Designing a helical minibinder against an SgcJ/EcaC family oxidoreductase

The surface this binder covers is mostly a sheet of β-strands, with nonpolar side chains in the middle and charged side chains and loops around the edges. It belongs to an SgcJ/EcaC family oxidoreductase from Roseibium, and the sequence shown may be just one domain of that protein. All structures and outcomes here come from computation, not from experiment.

Target: MAAFVKAYNAQDAAAVSTFYTDKAALLPPRSKALVGRQAIANHYAQAFQNGVEALIYQVIEIDQAGPGSAVEIGETRVKFKAQSIAGRSIHVWKNVNGEWFIHRDMYHVLAISE

Starting binder: GEEEEEGLSEEERAVRRALRAFVRRFAEWLLEREEDEDADEDIEAALHIYRLVKRRGYRMGPDVDELMERLAARLAQ

A model of the two together, with the target as the first chain:
Amino acid sequence: MAAFVKAYNAQDAAAVSTFYTDKAALLPPRSKALVGRQAIANHYAQAFQNGVEALIYQVIEIDQAGPGSAVEIGETRVKFKAQSIAGRSIHVWKNVNGEWFIHRDMYHVLAISE
Amino acid sequence: GEEEEEGLSEEERAVRRALRAFVRRFAEWLLEREEDEDADEDIEAALHIYRLVKRRGYRMGPDVDELMERLAARLAQ
């Protein structure tokens, strides 16, 4: 996650998308699933254009779910214009040829503050 | 359940809602989509998340429990 956060804070949507598997899905809480690396890259590009500036991320728990599979619960804080958005995330990681990628990504907003 | 949540702060209640929402969202998505080569792995991951959240003492509720039973039945096929 450290390299992911670095790419995010550079507002580099293409770099962020490389942390996902080719067929990954990002599941927003109340909108259509975003399937595939390109859809995910477009999502981040749009978020950065709309005013998303930075991410602070802490791992709450990471647990191996099986061979080549891990589940991670994280605590997020996103700076969006003058707002701070606190949230939680779940990442399902998949090992692909010895490297770990995000295969499923879910998030939920907990609070928005100025 | 409800009596357990009575002593919790609003922040803790929000976290519980988020964790339940994750399990529900993932299970619903998996039940709605066409199965592919990743289907069994996805169901195992969803079940793992479900167990992980339950181990933390969070109740999922009968609706989520039913969704997870339906997913588990697919693995038995």

The binder has 77 residues and lays two helices across the sheet. Helix 1 runs from the target's Leu110 past Met106 to Leu27, while helix 2 runs from its Lys94 over Val92 and Val71 to Glu61. Each mutant is built on the current lead, initially the starting binder, and compared with it.

By the model's reckoning, F26D+D38N+E41A is a weaker binder than the current lead. Asp26 keeps the contacts of Phe26 and adds a salt bridge to the target's Arg104, but puts a charge beside its nonpolar Met106. The other edits remove the binder's salt bridges to Lys94. Either cost could outweigh the new pairing.

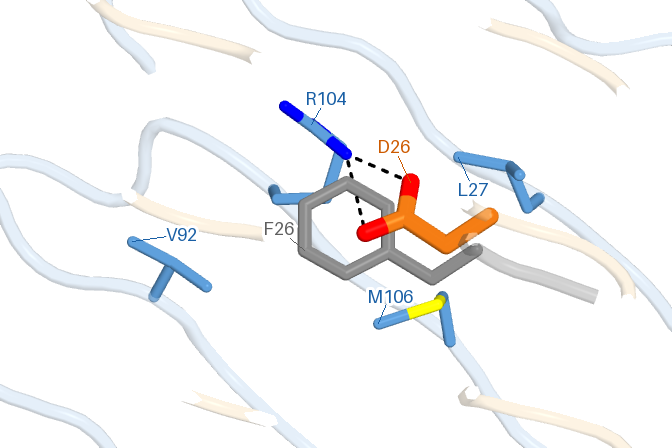
F26D is shown with the old side chain in gray, the new one in orange, and the target's Leu27, Val92, Arg104 and Met106 in blue. These views use one predicted model apiece and draw its polar contacts as dashes; the discussion ignores those that don't recur across predictions.

The predicted affinity conferred by A21M+F26R+A45V falls far short of the current lead's. The model cannot place this mutant reliably, so there are no new contacts to read. Arginine in place of Phe26 might be repelled by the target's Arg104, though the larger side chains at 21 and 45 could also interfere.

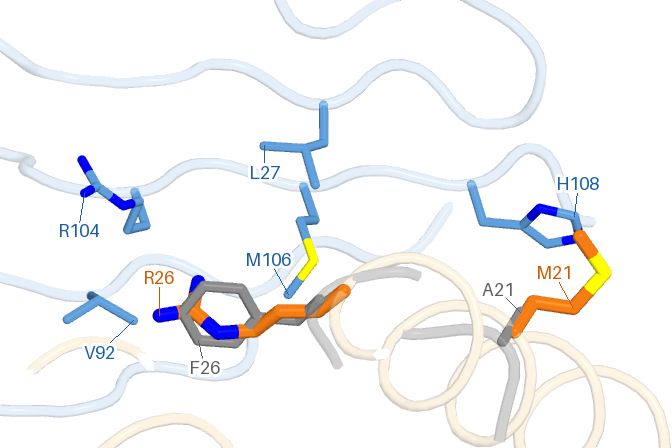
F26R and A21M are shown with the target's Leu27, Arg104, Met106 and His108.

With F22N, the binder's predicted affinity for the target rises. Phe22 lay across the target's Arg88 to Ile90 and Met106 to His108. The smaller Asn22 still touches Ile90, Met106 and Tyr107, and it forms hydrogen bonds to the backbone of Arg88, Tyr107 and His108. An amide can both donate and accept hydrogen bonds, so it probably satisfies backbone groups that the ring could only cover. The binder's Val15, Ala18 and Leu19 also come against Arg88. This mutant becomes the current lead.

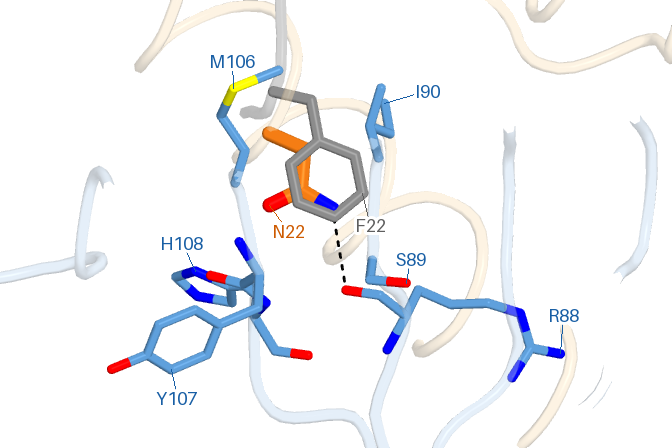
F22N is shown with the target's Arg88, Ile90, Met106, Tyr107 and His108.

The model rates V15E+I49T+L52M a stronger binder than the current lead. Glu15 gives up valine's contact with the target's Leu110 but forms a salt bridge with Arg88. Thr49 keeps isoleucine's contacts with Val71 and Ile90, and the flexible Met52 adds Asp63 and Val71 to the Glu61 and Ile73 that leucine reached. Both charge pairing and broader packing may help, and all three edits are carried forward.

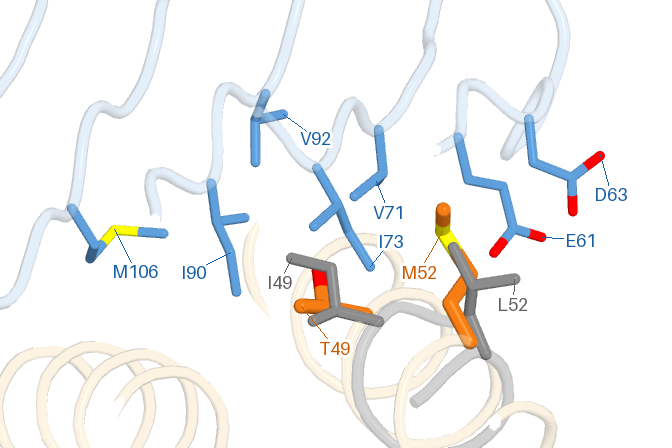
L52M and I49T are shown with the target's Glu61, Asp63, Val71, Ile73 and Ile90.

The computed affinity of E15N+A45W+R56Y trails that of the current lead. Asn15 holds the target's Arg88 by a hydrogen bond in place of a salt bridge. Trp45 reaches beyond Val92 to Ser69 and His103, and Tyr56 hydrogen-bonds to Glu61, but the binder's Glu41 loses its bridge to Lys94. The added contacts apparently do not repay the lost charge pairs.

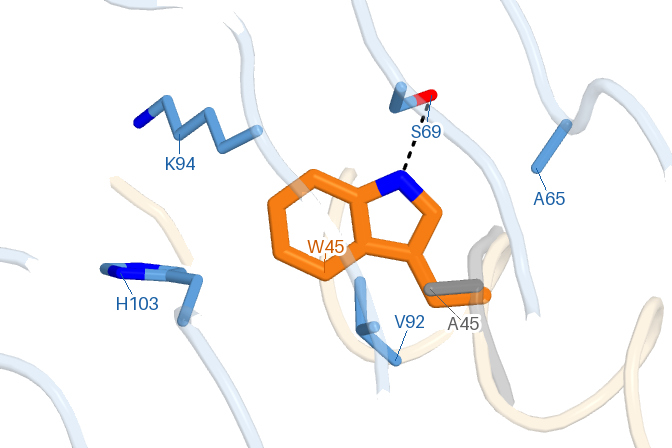
A45W is shown with the target's Ser69, Val92, Lys94 and His103.

When E15A+V23E+V53I is introduced, predicted affinity falls. Ala15 only grazes the target's Arg88, and the salt bridge is gone. Positions 23 and 53 remain marginal to the interface, so the lost bridge is the most visible explanation, though it is not isolated here.

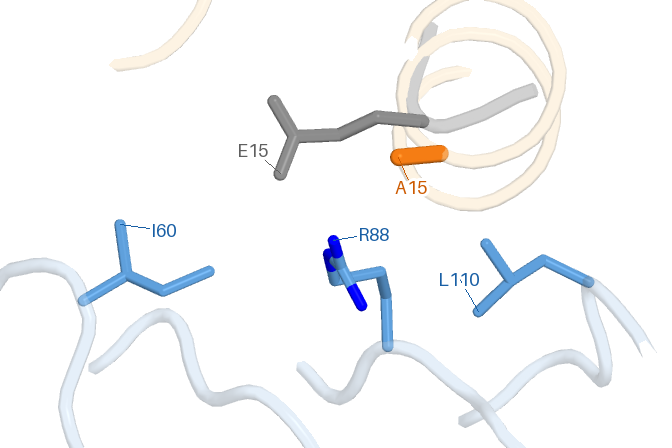
E15A is shown with the target's Ile60, Arg88 and Leu110.

By the model's reckoning, A18S+W29Y+D42E binds more weakly than the current lead. Ser18 adds a hydrogen bond to the backbone of the target's His108, Tyr29 touches the same residues as Trp29, and Glu42 keeps the bridge to Arg104. The binder's Glu41 does lose its pairing with Lys94, but otherwise the contacts explain little.

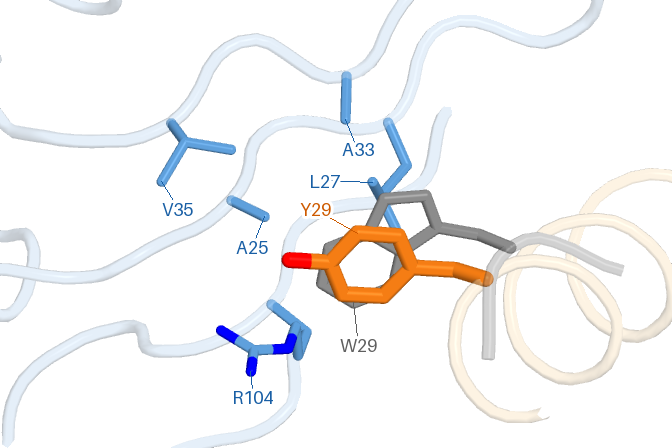
W29Y is shown with the target's Ala25, Leu27, Ala33 and Arg104.

The affinity predicted for W29Q+D38N+E41H is far below the current lead's. Trp29 spanned the target's Ala25, Leu27, Ala33 and Arg104, whereas Gln29 reaches only Leu27. Asn38 hydrogen-bonds to Lys94 and His41 to Ser69, but the salt bridge from position 41 disappears. The binder's Asn22 also loses its bond to the Tyr107 backbone. Giving up both a broad aromatic surface and a charge pair plausibly accounts for the drop.

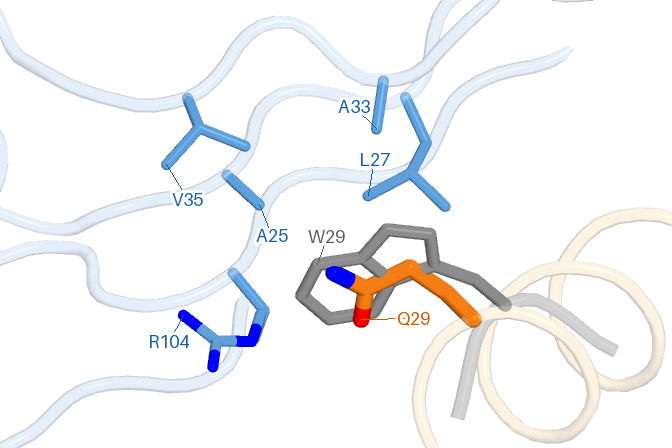
W29Q is shown with the target's Ala25, Leu27, Ala33 and Arg104.

Through E15W, the binder loses predicted affinity. Tryptophan still lies against the target's Arg88 but cannot form a salt bridge. As this is the only edit, it suggests that negative charge serves better here than a large ring.

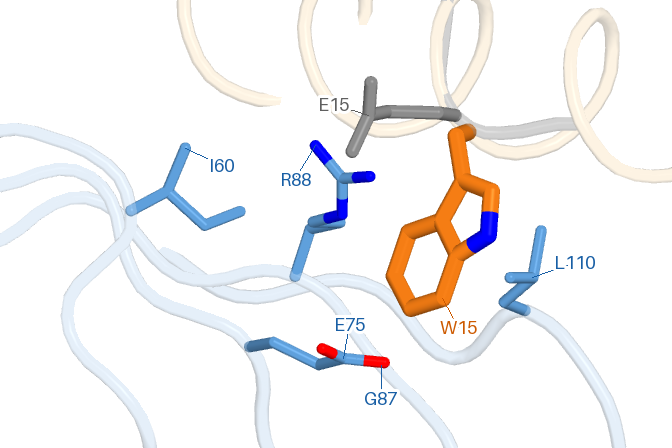
E15W is shown with the target's Ile60, Glu75, Arg88 and Leu110.

In the model, F26W is a weaker binder than the current lead. Both rings contact the target's Val92, Arg104 and Met106, but in the mutant the binder's Arg25 loses its hydrogen bond to the backbone of Pro28. The larger ring may nudge helix 1 without reaching any new partner.

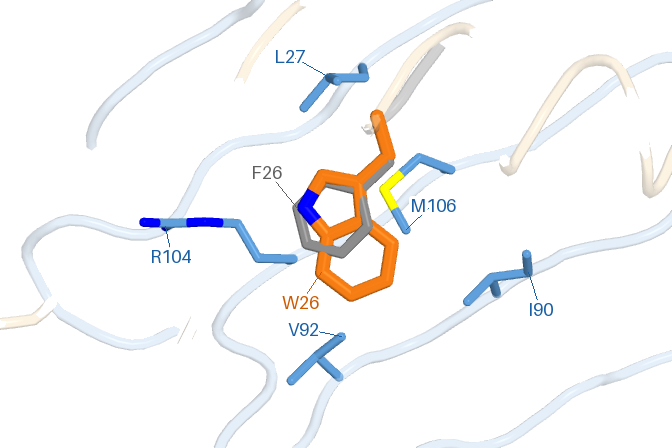
F26W is shown with the target's Leu27, Val92, Arg104 and Met106.

The predicted affinity conferred by V23I+H48E+K54R exceeds that of the current lead. Ile23, like valine, only brushes the target's Ile90, and position 54 has no lasting contact before or after. Glu48 stays against Ala65 and Val71 but loses histidine's hydrogen bonds to Asp63 and the Gln64 backbone, and it sets a negative charge near Asp63. Elsewhere, the binder's Asp38 gains a hydrogen bond to His103 and its Met52 reaches Ile62. These indirect gains may help, but the edited residues' own contacts do not explain the result. This mutant becomes the current lead.

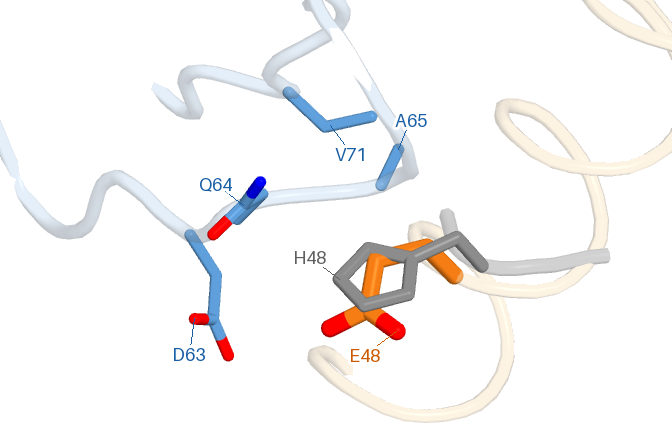
H48E is shown with the target's Asp63, Gln64, Ala65 and Val71.

With R25M+E41L+E48Y, predicted affinity holds about steady. Met25 trades hydrogen bonds to the backbone of the target's Pro28 and Ser31 for wider packing over Pro28, Met106 and His108. Leu41 touches Lys94 without a salt bridge, and Tyr48 replaces the like-charge approach to Asp63 with a hydrogen bond. Gains and losses seem to cancel, and the current lead is kept.

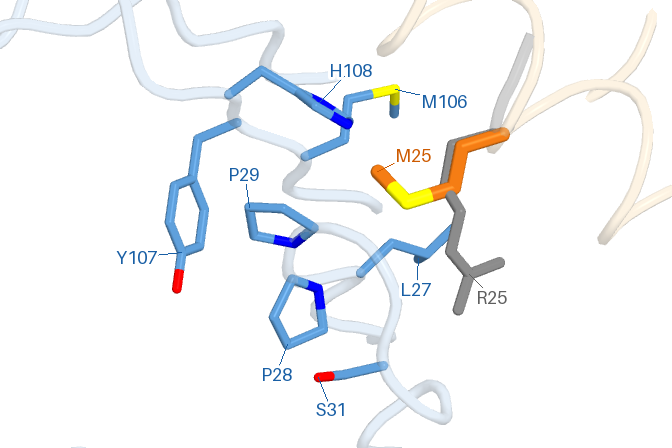
R25M is shown with the target's Leu27, Pro28, Ser31, Met106 and His108.

The model ranks A14L+L19I+R33N as a weaker binder than the current lead. Locally the edits look helpful: Leu14 meets the target's Leu110, Ile19 adds Ile73, and Asn33 removes a positive charge near Arg104. On helix 2, however, Thr49 loses touch with the target's Val71 and Met52 with Ile62. Added contact on one helix may be unseating the other.

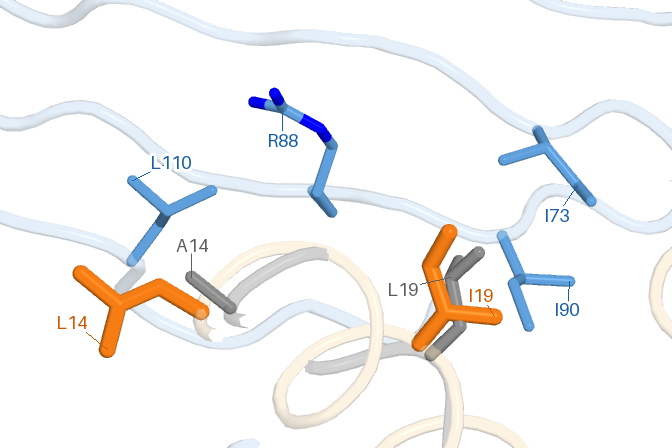
L19I and A14L are shown with the target's Ile73, Arg88 and Leu110.

The computed affinity of A14I+I23L+A45P trails the current lead's by a wide margin. Ile14 reaches the target's Leu110, Leu23 stays marginal, and Pro45 touches Ala65 as well as Val92. Proline lacks the backbone NH that a helix needs, so it may distort helix 2. That would fit the binder's Asp38 losing its links to Lys94 and His103.

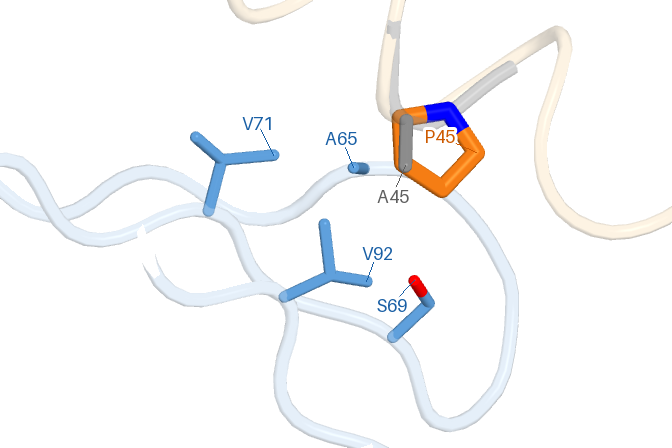
A45P is shown with the target's Ala65, Ser69, Val71 and Val92.

Under E15V, which restores the starting residue, predicted affinity falls. Valine touches the target's Arg88 and regains Leu110, but the salt bridge is lost. This single edit supports the inference that glutamate contributed to the earlier gain from V15E+I49T+L52M.

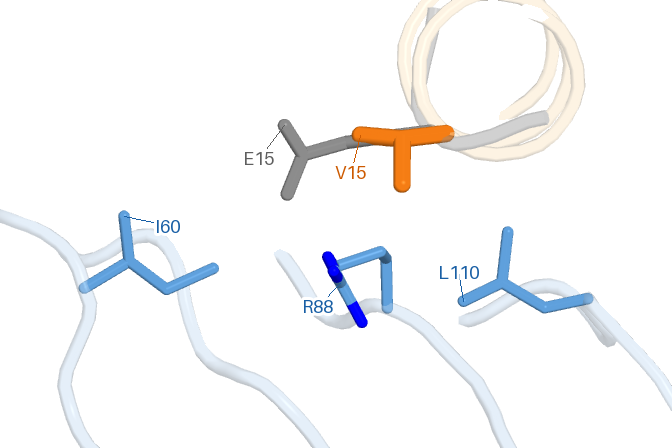
E15V is shown with the target's Ile60, Arg88 and Leu110.

By the model's reckoning, N22T+A45F+R56N is a far weaker binder than the current lead. No dependable bound arrangement emerges. Threonine may be too short to reproduce the bonds from Asn22 to the target's backbone, and Phe45 may crowd its Val92, but these effects cannot be separated.

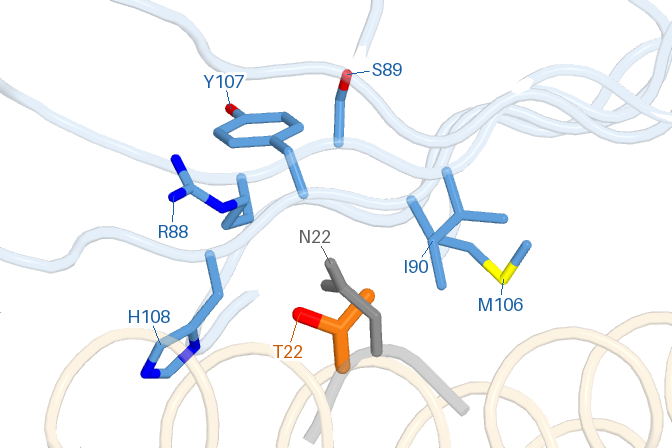
N22T is shown with the target's Arg88, Ile90, Met106, Tyr107 and His108.

The predicted affinity conferred by D42Y+E48L+T49A lies far below that of the current lead. Tyr42 gains hydrogen bonds to the target's Lys94 and His103 but gives up the bridge to Arg104, and the binder's Glu41 loses its bridge to Lys94. Leu48 removes the like charge near Asp63, while Ala49 is too small to do more than graze Val71 and Ile90. Lost charge pairs and thinner packing are both likely costs.

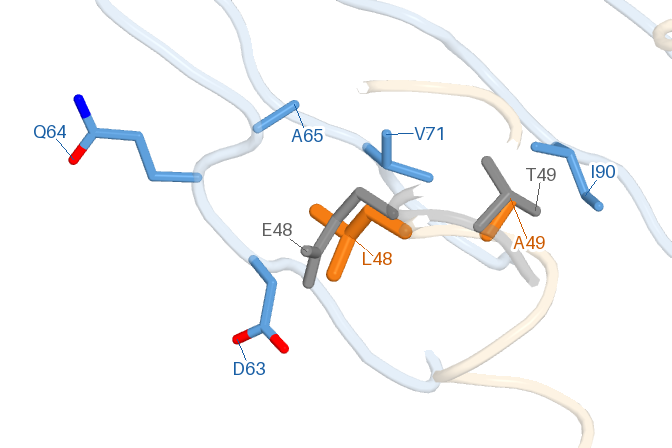
E48L and T49A are shown with the target's Asp63, Ala65, Val71 and Ile90.

With E15K+A45G+R55N, predicted affinity falls steeply. Lys15 puts a positive charge beside the target's Arg88, where glutamate was attracted. Gly45 loses the contact with Val92 and may loosen the helix, and Asn55 gives up arginine's salt bridges to Glu61 and Asp63. Any of these could contribute.

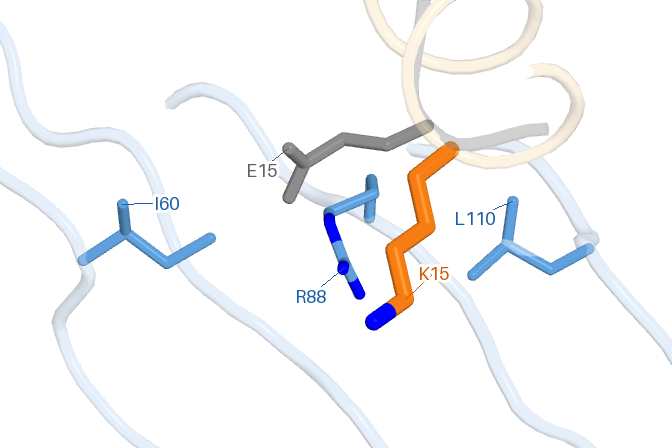
E15K is shown with the target's Ile60, Arg88 and Leu110.

The model finds A14I+L19V+W29V a much weaker binder than the current lead, and cannot settle on how it would sit. Valine is probably too small to cover the target's Ala25, Leu27, Ala33 and Arg104 as Trp29 does. The other edits also put β-branched residues, which helices tolerate less well, into helix 1.

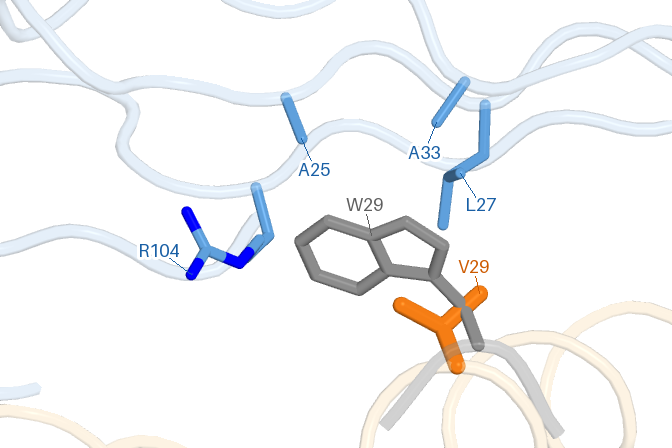
W29V is shown with the target's Ala25, Leu27, Ala33 and Arg104.

The best design overall carries V15E+F22N+V23I+H48E+I49T+L52M+K54R. It is predicted to bind far better than the starting binder, and its interface is modelled with confidence.

Final binder: GEEEEEGLSEEERAERRALRANIRRFAEWLLEREEDEDADEDIEAALETYRMVRRRGYRMGPDVDELMERLAARLAQ

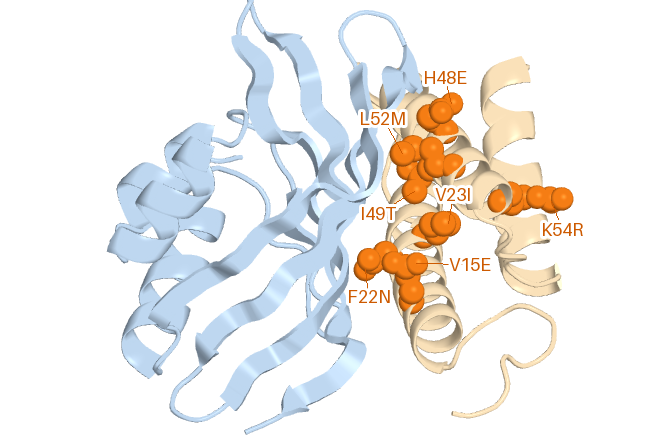
The final complex is shown with the target in pale blue, the binder in pale orange, and side chains that differ from the start as orange spheres.

On helix 1, the predictions favor asparagine at 22 to bond with the target's backbone, glutamate at 15 to pair with its Arg88, and phenylalanine at 26 against its Val92, Arg104 and Met106. These preferences are the firmest, because single edits test them. Combined edits also point to tryptophan at 29, over the patch around the target's Leu27.

On helix 2, where all the evidence comes from combined edits, the predictions favor acids at 38, 41 and 42 facing the target's Lys94 and Arg104, and arginine at 55 facing its Glu61 and Asp63. Between them sit a small alanine at 45, and threonine at 49 and methionine at 52 to cover the target's Val71, Ile73 and Ile90. The preference at 48 remains unclear, and the bridge from 41 can be traded away when other contacts are gained.

The predictions argue against uncharged or positive residues at 15, a larger ring or a charge at 26, smaller side chains at 29, and bulk, proline or glycine at 45. On this surface they favor matching the target's charges and backbone groups over simply adding contact.